# Minibinder edits against an SsgA family sporulation/cell division regulator

Target, an SsgA family sporulation/cell division regulator: MERGLECELVRTTRAVIRFPVAVPSLLCYRTSDPYAVRVAFHIDSPPPVEWTFARGLLIDGLYRPSGTGDVTIWPARLRGNRPEVWMALTAPDGRDVVRAPAAPVSAWLERTLRIVPCGDERLTVPASPVPCDARKARDRTVGSA

Starting minibinder: MNLVEVAKARGWKVRFDEYPSYPQQLESPRGVLLIAIEDGDGTVDLELPDEETEFFSDEALDELAELMETGNTTAEEALEAVERLTA

Backbone model:
Amino acid sequence: MERGLECELVRTTRAVIRFPVAVPSLLCYRTSDPYAVRVAFHIDSPPPVEWTFARGLLIDGLYRPSGTGDVTIWPARLRGNRPEVWMALTAPDGRDVVRAPAAPVSAWLERTLRIVPCGDERLTVPASPVPCDARKARDRTVGSA
Amino acid sequence: MNLVEVAKARGWKVRFDEYPSYPQQLESPRGVLLIAIEDGDGTVDLELPDEETEFFSDEALDELAELMETGNTTAEEALEAVERLTA
Repeated sequence: MERGLECELVRTTRAVIRFPVAVPSLLCYRTSDPYAVRVAFHIDSPPPVEWTFARGLLIDGLYRPSGTGDVTIWPARLRGNRPEVWMALTAPDGRDVVRAPAAPVSAWLERTLRIVPCGDERLTVPASPVPCDARKARDRTVGSA
Repeated sequence: MNLVEVAKARGWKVRFDEYPSYPQQLESPRGVLLIAIEDGDGTVDLELPDEETEFFSDEALDELAELMETGNTTAEEALEAVERLTA
């Protein structure tokens, strides 16, 4: 079973403070990989850039800084009336910072939790799990924090 | 001094001071809100939300952007620049 959120993430780069770029994005959760979420970004030409990281990092990142290494997620409670969640995504070729409105992300996570609650992830994994391939260059997979 | 210590010494408010190695949500003495990210070599990136650019002139934003593009800005330099450019 699969749940997706189409959204626009705002990419912020250290070189261009005044010109944030809206990036068409897709958040995806699949019960065949119940511990993880995927984010696909259309930053440049195809194919899109994909990141895979623990669902728990995003859940925690709505409330406090979470993650280690290549994926850090934190809430932004800045001026204005729309809370945000921010993500720093570090690859060998650089770091990207993206942000999204917290409410749609939170609502989407709640939908994934209704299908596979926290703590039930082991119960939904197939008896013959698909082998992990850590060499996916376009899939930036990060383990749980 | 790390970013959290520099910010506190300069009178900035720090949201996540119990997480000094993570990106920080800071508020300048004049009320500018921003995110600061300190790398392992002590250099700092600033992420200024669009909503906060109203505190700066266009010239001030250009100067801040040029400073950040050098890639070698310390916490002291970055926070001082925000203070000066919003004075």

All structures and outcomes described here were predicted by computation, and none was measured in an experiment.

## The binder's strands and neighboring helices

Taken as a pair, Q25Y/P49D appeared to disfavor predicted binding. In the starting design, binder Q25 hydrogen-bonded to the backbone of target R77 and touched L78, while binder P49 rested against target L78 and W86. The mutant could not be placed reliably. A carboxylate beside those nonpolar residues may have been costly, although the tyrosine could also have contributed.

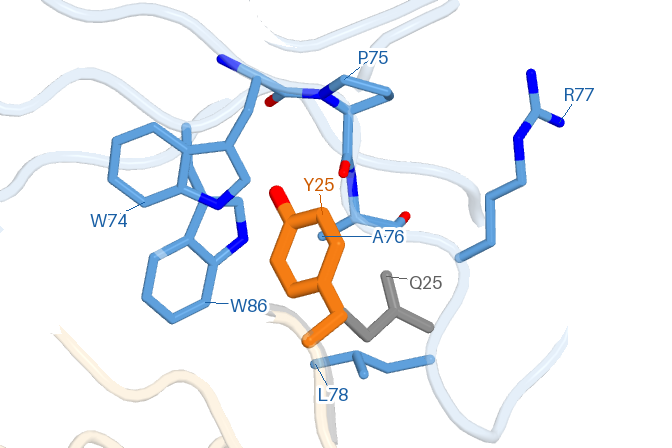
Q25Y laid onto the earlier pose, with the old side chain in gray, the new one in orange and target residues, including R77, L78 and W86, in blue. The close-ups each come from a single predicted structure, whose polar contacts are dashed; the text follows the consensus of the predictions, so the two can differ.

Judged against the starting design, the modelled hold of D45K/E52Q/D62W/M68D was looser. Binder D45 had formed salt bridges with target R14 and R95, binder E52 with target R79, and binder D62 with target R18, whereas binder M68 only grazed the surface. No dependable binding geometry emerged, but stripping acids from a face that met arginines probably spoiled the charge match.

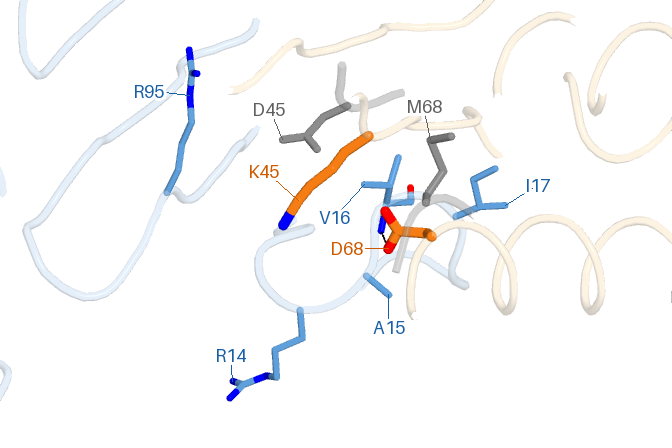
M68D and D45K near target R14, I17 and R95.

Q25E/L33I was predicted to render the binder more potent than the starting design, and this mutant became the current lead. Binder E25 kept the glutamine's contacts and added a hydrogen bond to the backbone of target L78. Binder I33 lay against target L78 and R79, as the leucine had. The added bond or isoleucine's preference for strands may have helped, but neither edit was tested alone.

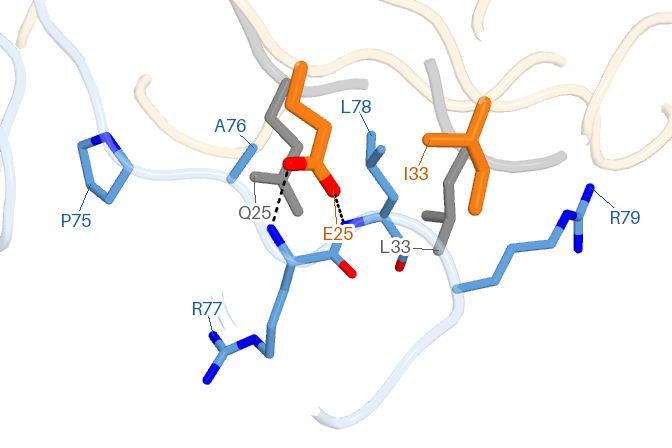
Q25E and L33I beside target R77, L78 and R79.

By prediction, L48G weakened binding relative to the current lead. The binder's loop leucine had packed against target I17, which glycine hardly reached. Binder T53 picked up contact with that residue, while binder E25 lost its bond to target L78. Glycine may have left the loop too flexible as well as removing nonpolar bulk.

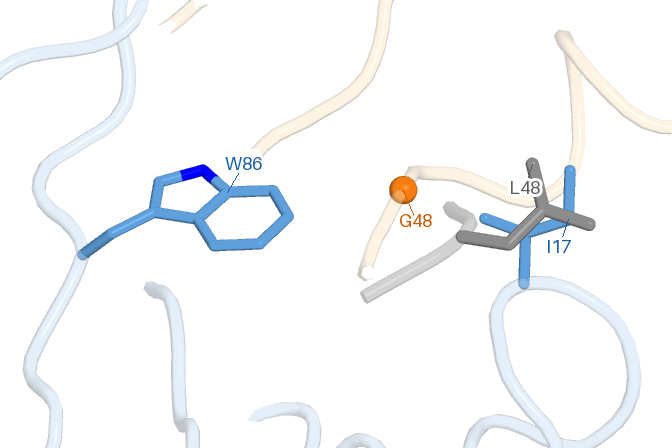
L48G near target I17 and W86.

Taken together, L46S/E47D/E52R/E69D appeared to disfavor predicted binding strongly. Binder E47 had contacted target T12 and V97, and binder E52 had paired with target R79, while binder L46 and E69 made only glancing contact. The mutant's placement was uncertain. Repulsion between the new arginine and target R79 was one plausible cause, and a less stable binder strand was another.

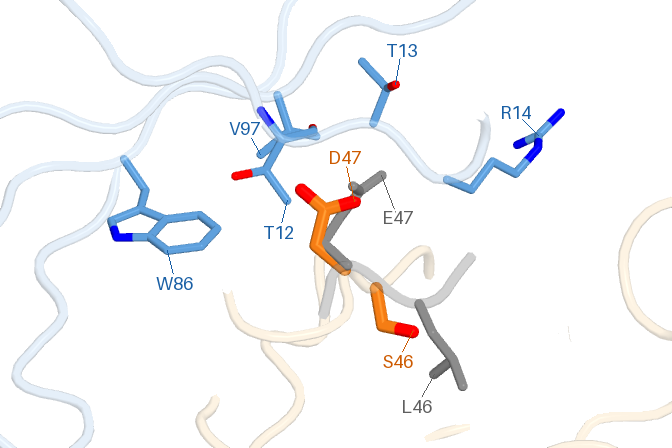
E47D and L46S laid onto the earlier pose, near target T12, R14 and V97.

Compared with the current lead, the E47Y mutant's modelled hold was far firmer, and the edit was carried forward. This strand position contacted target T12 and V97 both before and after, so the partners alone did not explain the gain. An aromatic ring probably covered their methyl groups better, without the cost of shielding a carboxylate from water.

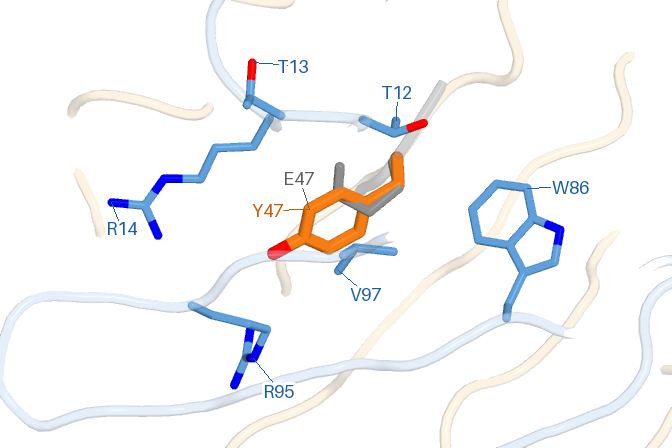
E47Y among target T12, W86, R95 and V97.

## The binder's loop near target P65 and the adjoining strands

R15M/Y22R/V32I/E69D was predicted to leave the binder far less potent than the current lead. Binder M15 lacked the arginine's hydrogen bond to the backbone of target P75. Binder R22 kept the backbone bond to target G67 but lost the tyrosine's packing on target S66 and T72, suggesting that a ring fitted better there. Binder D69 lost touch with target A15, and binder position 32 stayed marginal.

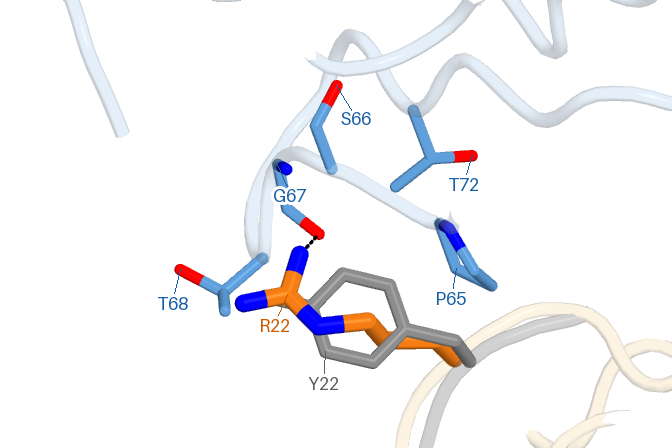
Y22R beside target P65, S66, G67 and T72.

In the prediction, F16K/I35A made binding much weaker. Binder F16 had lain against target P65 and P75, whereas lysine offered only a hydrogen bond to the latter's backbone. On the binder strand, A35 still reached target W86 but no longer W74. Both edits gave up nonpolar packing against rings, and either could have accounted for the decline.

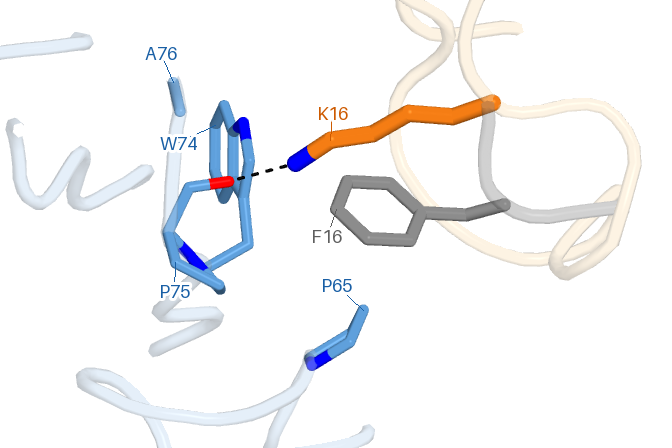
F16K near target P65, W74 and P75.

As a pair, Y47R/L48Y appeared to disfavor modelled binding heavily. Binder R47 still touched target V97 and bonded to the backbone of target R95, but lost target T12. Binder Y48 reached target R14, where the leucine had lacked a stable partner in the current lead. These additions apparently failed to offset trading an aromatic ring for a positive charge near arginines, though Y48 may itself have fitted poorly.

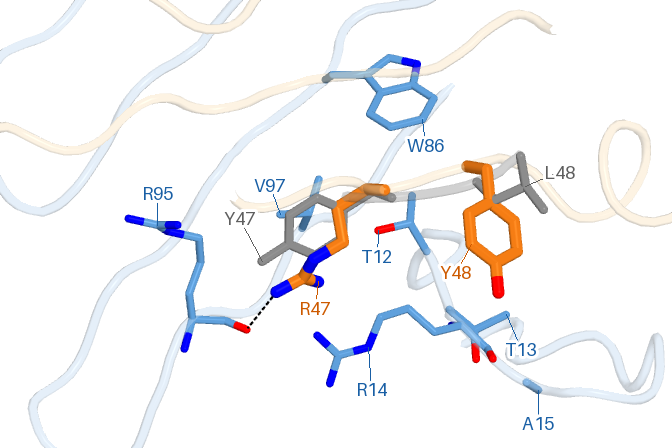
Y47R and L48Y near target T12, R14, R95 and V97.

Against the current lead, the computed hold of E25K/I35K/E52Y/E69D was far looser. Binder E25 had touched target L78, binder I35 target W74 and W86, and binder E69 target A15, while binder E52 formed a salt bridge with target R79. No trustworthy pose was obtained. Likely liabilities included a charge on the tryptophan patch and a less acidic binder facing a basic surface.

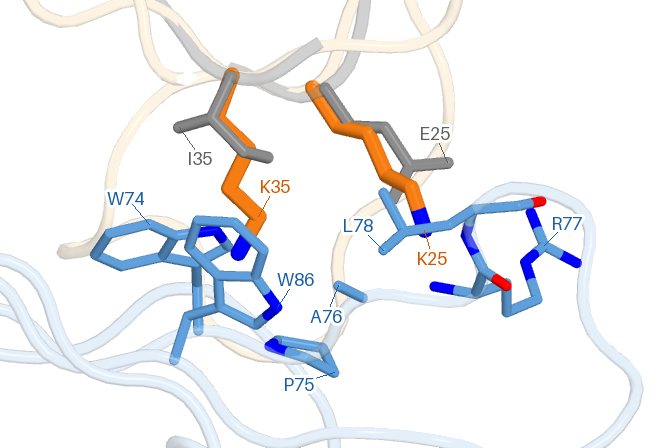
E25K and I35K laid onto the earlier pose, near target W74, R77, L78 and W86.

## The target's charged residues and tryptophan patch

R15K/D39N/D50E/A81L was predicted to make the binder more potent, and the mutant became the current lead. Binder K15 only brushed the target, giving up a backbone bond to target P75 but also a close approach to the like-charged target R77. Binder N39 replaced a salt bridge to target R95 with a hydrogen bond. Binder E50 stayed on target P20 while nearing the acidic target E8, and binder L81 made no lasting contact.

Elsewhere, binder F16, T53 and D62 gained packing on target W74, I17 and R14, respectively, while binder E25 and I33 lost it on target L78. Reduced repulsion at binder position 15 may have helped, but these mixed changes singled out no edit.

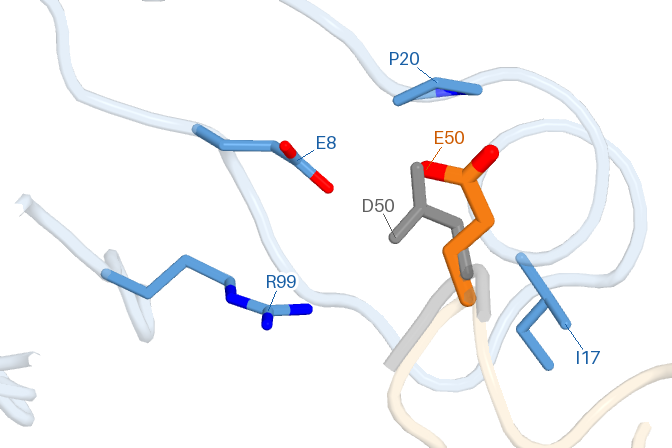
D50E near target E8, P20 and R99.

On this prediction, I35T/A65G made binding far weaker than in the current lead. Binder T35 retained target W74 but lost W86, and binder position 65 barely met the target with either residue. As with alanine earlier, a smaller side chain seemed unable to span the tryptophans. Glycine may also have destabilized its helix.

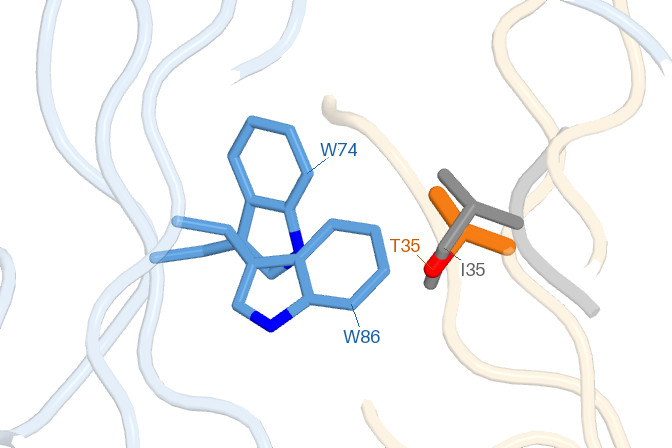
I35T beside target W74 and W86.

In combination, F16L/L46K/E51R/F55I appeared to disfavor predicted binding sharply. Binder F16 had covered target P65, W74 and P75, binder E51 had paired with target R99, and binder F55 had leaned on target R79. Binder L46 was peripheral. With no reliable placement for the mutant, the charge reversal and the loss of aromatic surfaces remained only possible explanations.

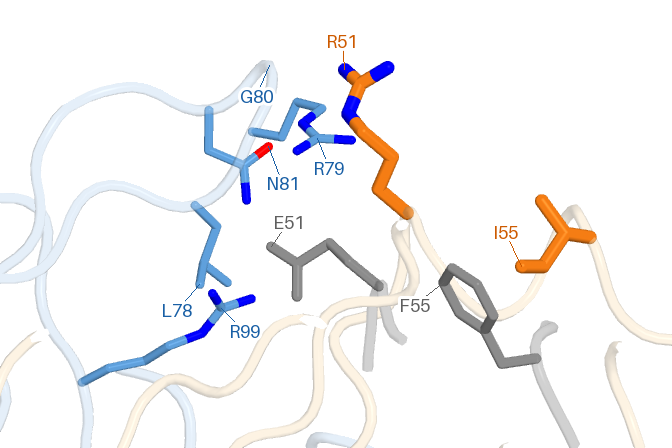
E51R and F55I near target L78, R79 and R99.

Relative to the current lead, the modelled hold of E52D/D62V was looser. The shorter binder D52 preserved the salt bridge to target R79, whereas binder V62 lost both the packing and the salt bridge with target R14. That loss, perhaps compounded by valine's poor fit in helices, was the likelier cause, although the edits were not separated.

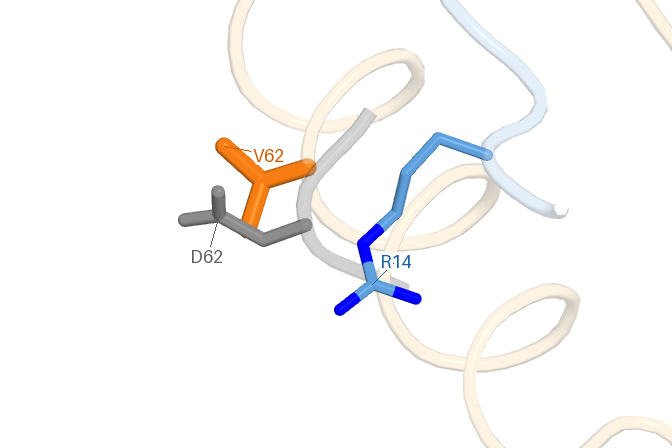
D62V near target R14.

## Binder positions facing target P65, P75 and R95

K15R/I33L/D45E/L46I was predicted to render the binder far less potent than the current lead. Binder R15 regained its backbone bond to target P75, binder L33 regained target L78, and binder E45 added a salt bridge to target R14. Binder I46 remained marginal. Meanwhile, binder F16, Y47 and T53 lost target W74, V10 and I17, respectively. That packing may have mattered more than the gains, but the contacts did not clearly explain so large a drop.

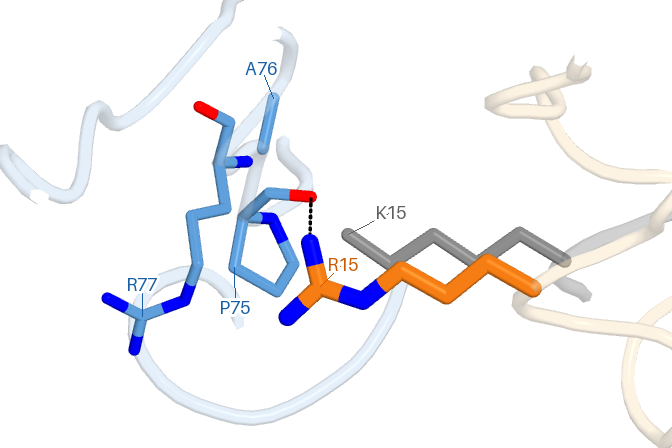
K15R beside target P75, A76 and R77.

By prediction, D45E alone made binding weaker. The longer strand residue kept its salt bridge to target R95 and also engaged target R14. However, binder D62 lost its packing on that arginine, and binder Y47 and T53 again lost target V10 and I17. Since the charge was unchanged, the extra length probably disturbed neighboring contacts.

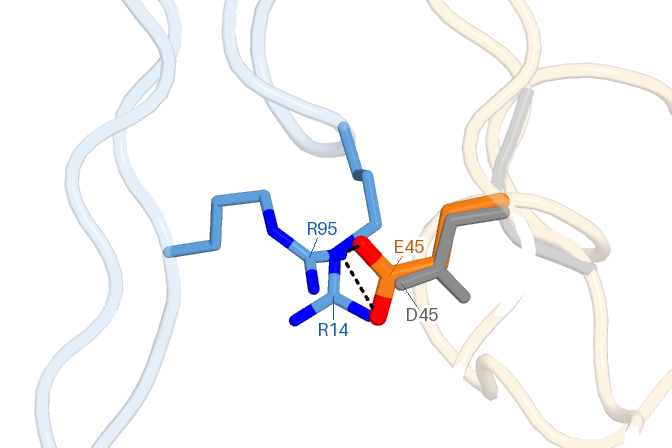
D45E with target R14 and R95.

Taken jointly, K15V/Y19D appeared to disfavor computed binding. Binder Y19 had packed against target R64 and P65, while aspartate found no steady partner. Binder V15 also lacked one, but the lysine had scarcely touched the target, so removal of the loop's ring seemed the more probable cause.

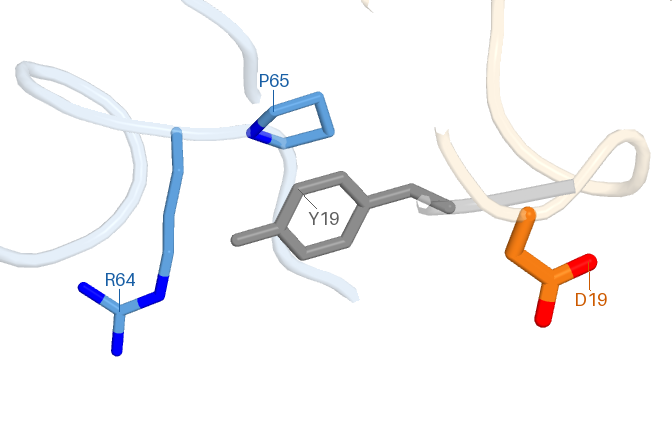
Y19D near target R64 and P65.

## The interface as a whole

The best design overall was R15K/Q25E/L33I/D39N/E47Y/D50E/A81L. It was predicted to bind far better than the starting design, and its interface was modelled with confidence.

Final minibinder: MNLVEVAKARGWKVKFDEYPSYPQELESPRGVILIAIENGDGTVDLYLPEEETEFFSDEALDELAELMETGNTTAEEALELVERLTA

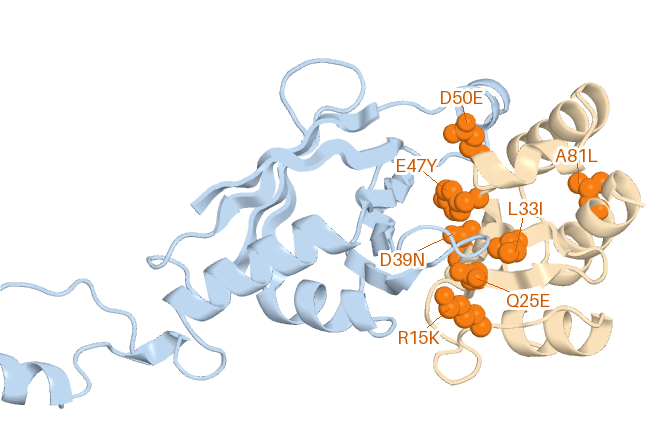
The final complex, with the target in pale blue, the binder in pale orange and side chains that differ from the start as orange spheres.

The predictions favored aromatic and aliphatic packing supported by acids facing the target's arginines. The clearest preference was tyrosine over glutamate at binder position 47, which finally lay against target V10 and V97. Single edits also favored leucine over glycine at binder position 48 and the shorter aspartate at position 45, opposite target R95.

Evidence from combined edits was less specific. It supported binder I35 across target W74 and W86, and the rings of binder F16, Y19 and Y22 around target P65. It also supported acids at binder positions 51, 52 and 62, facing target R99, R79 and R14, respectively.

The predictions argued against shrinking or charging these packing residues, placing positive charge opposite the target's arginines, and pursuing an extra salt bridge at the expense of nearby nonpolar contact.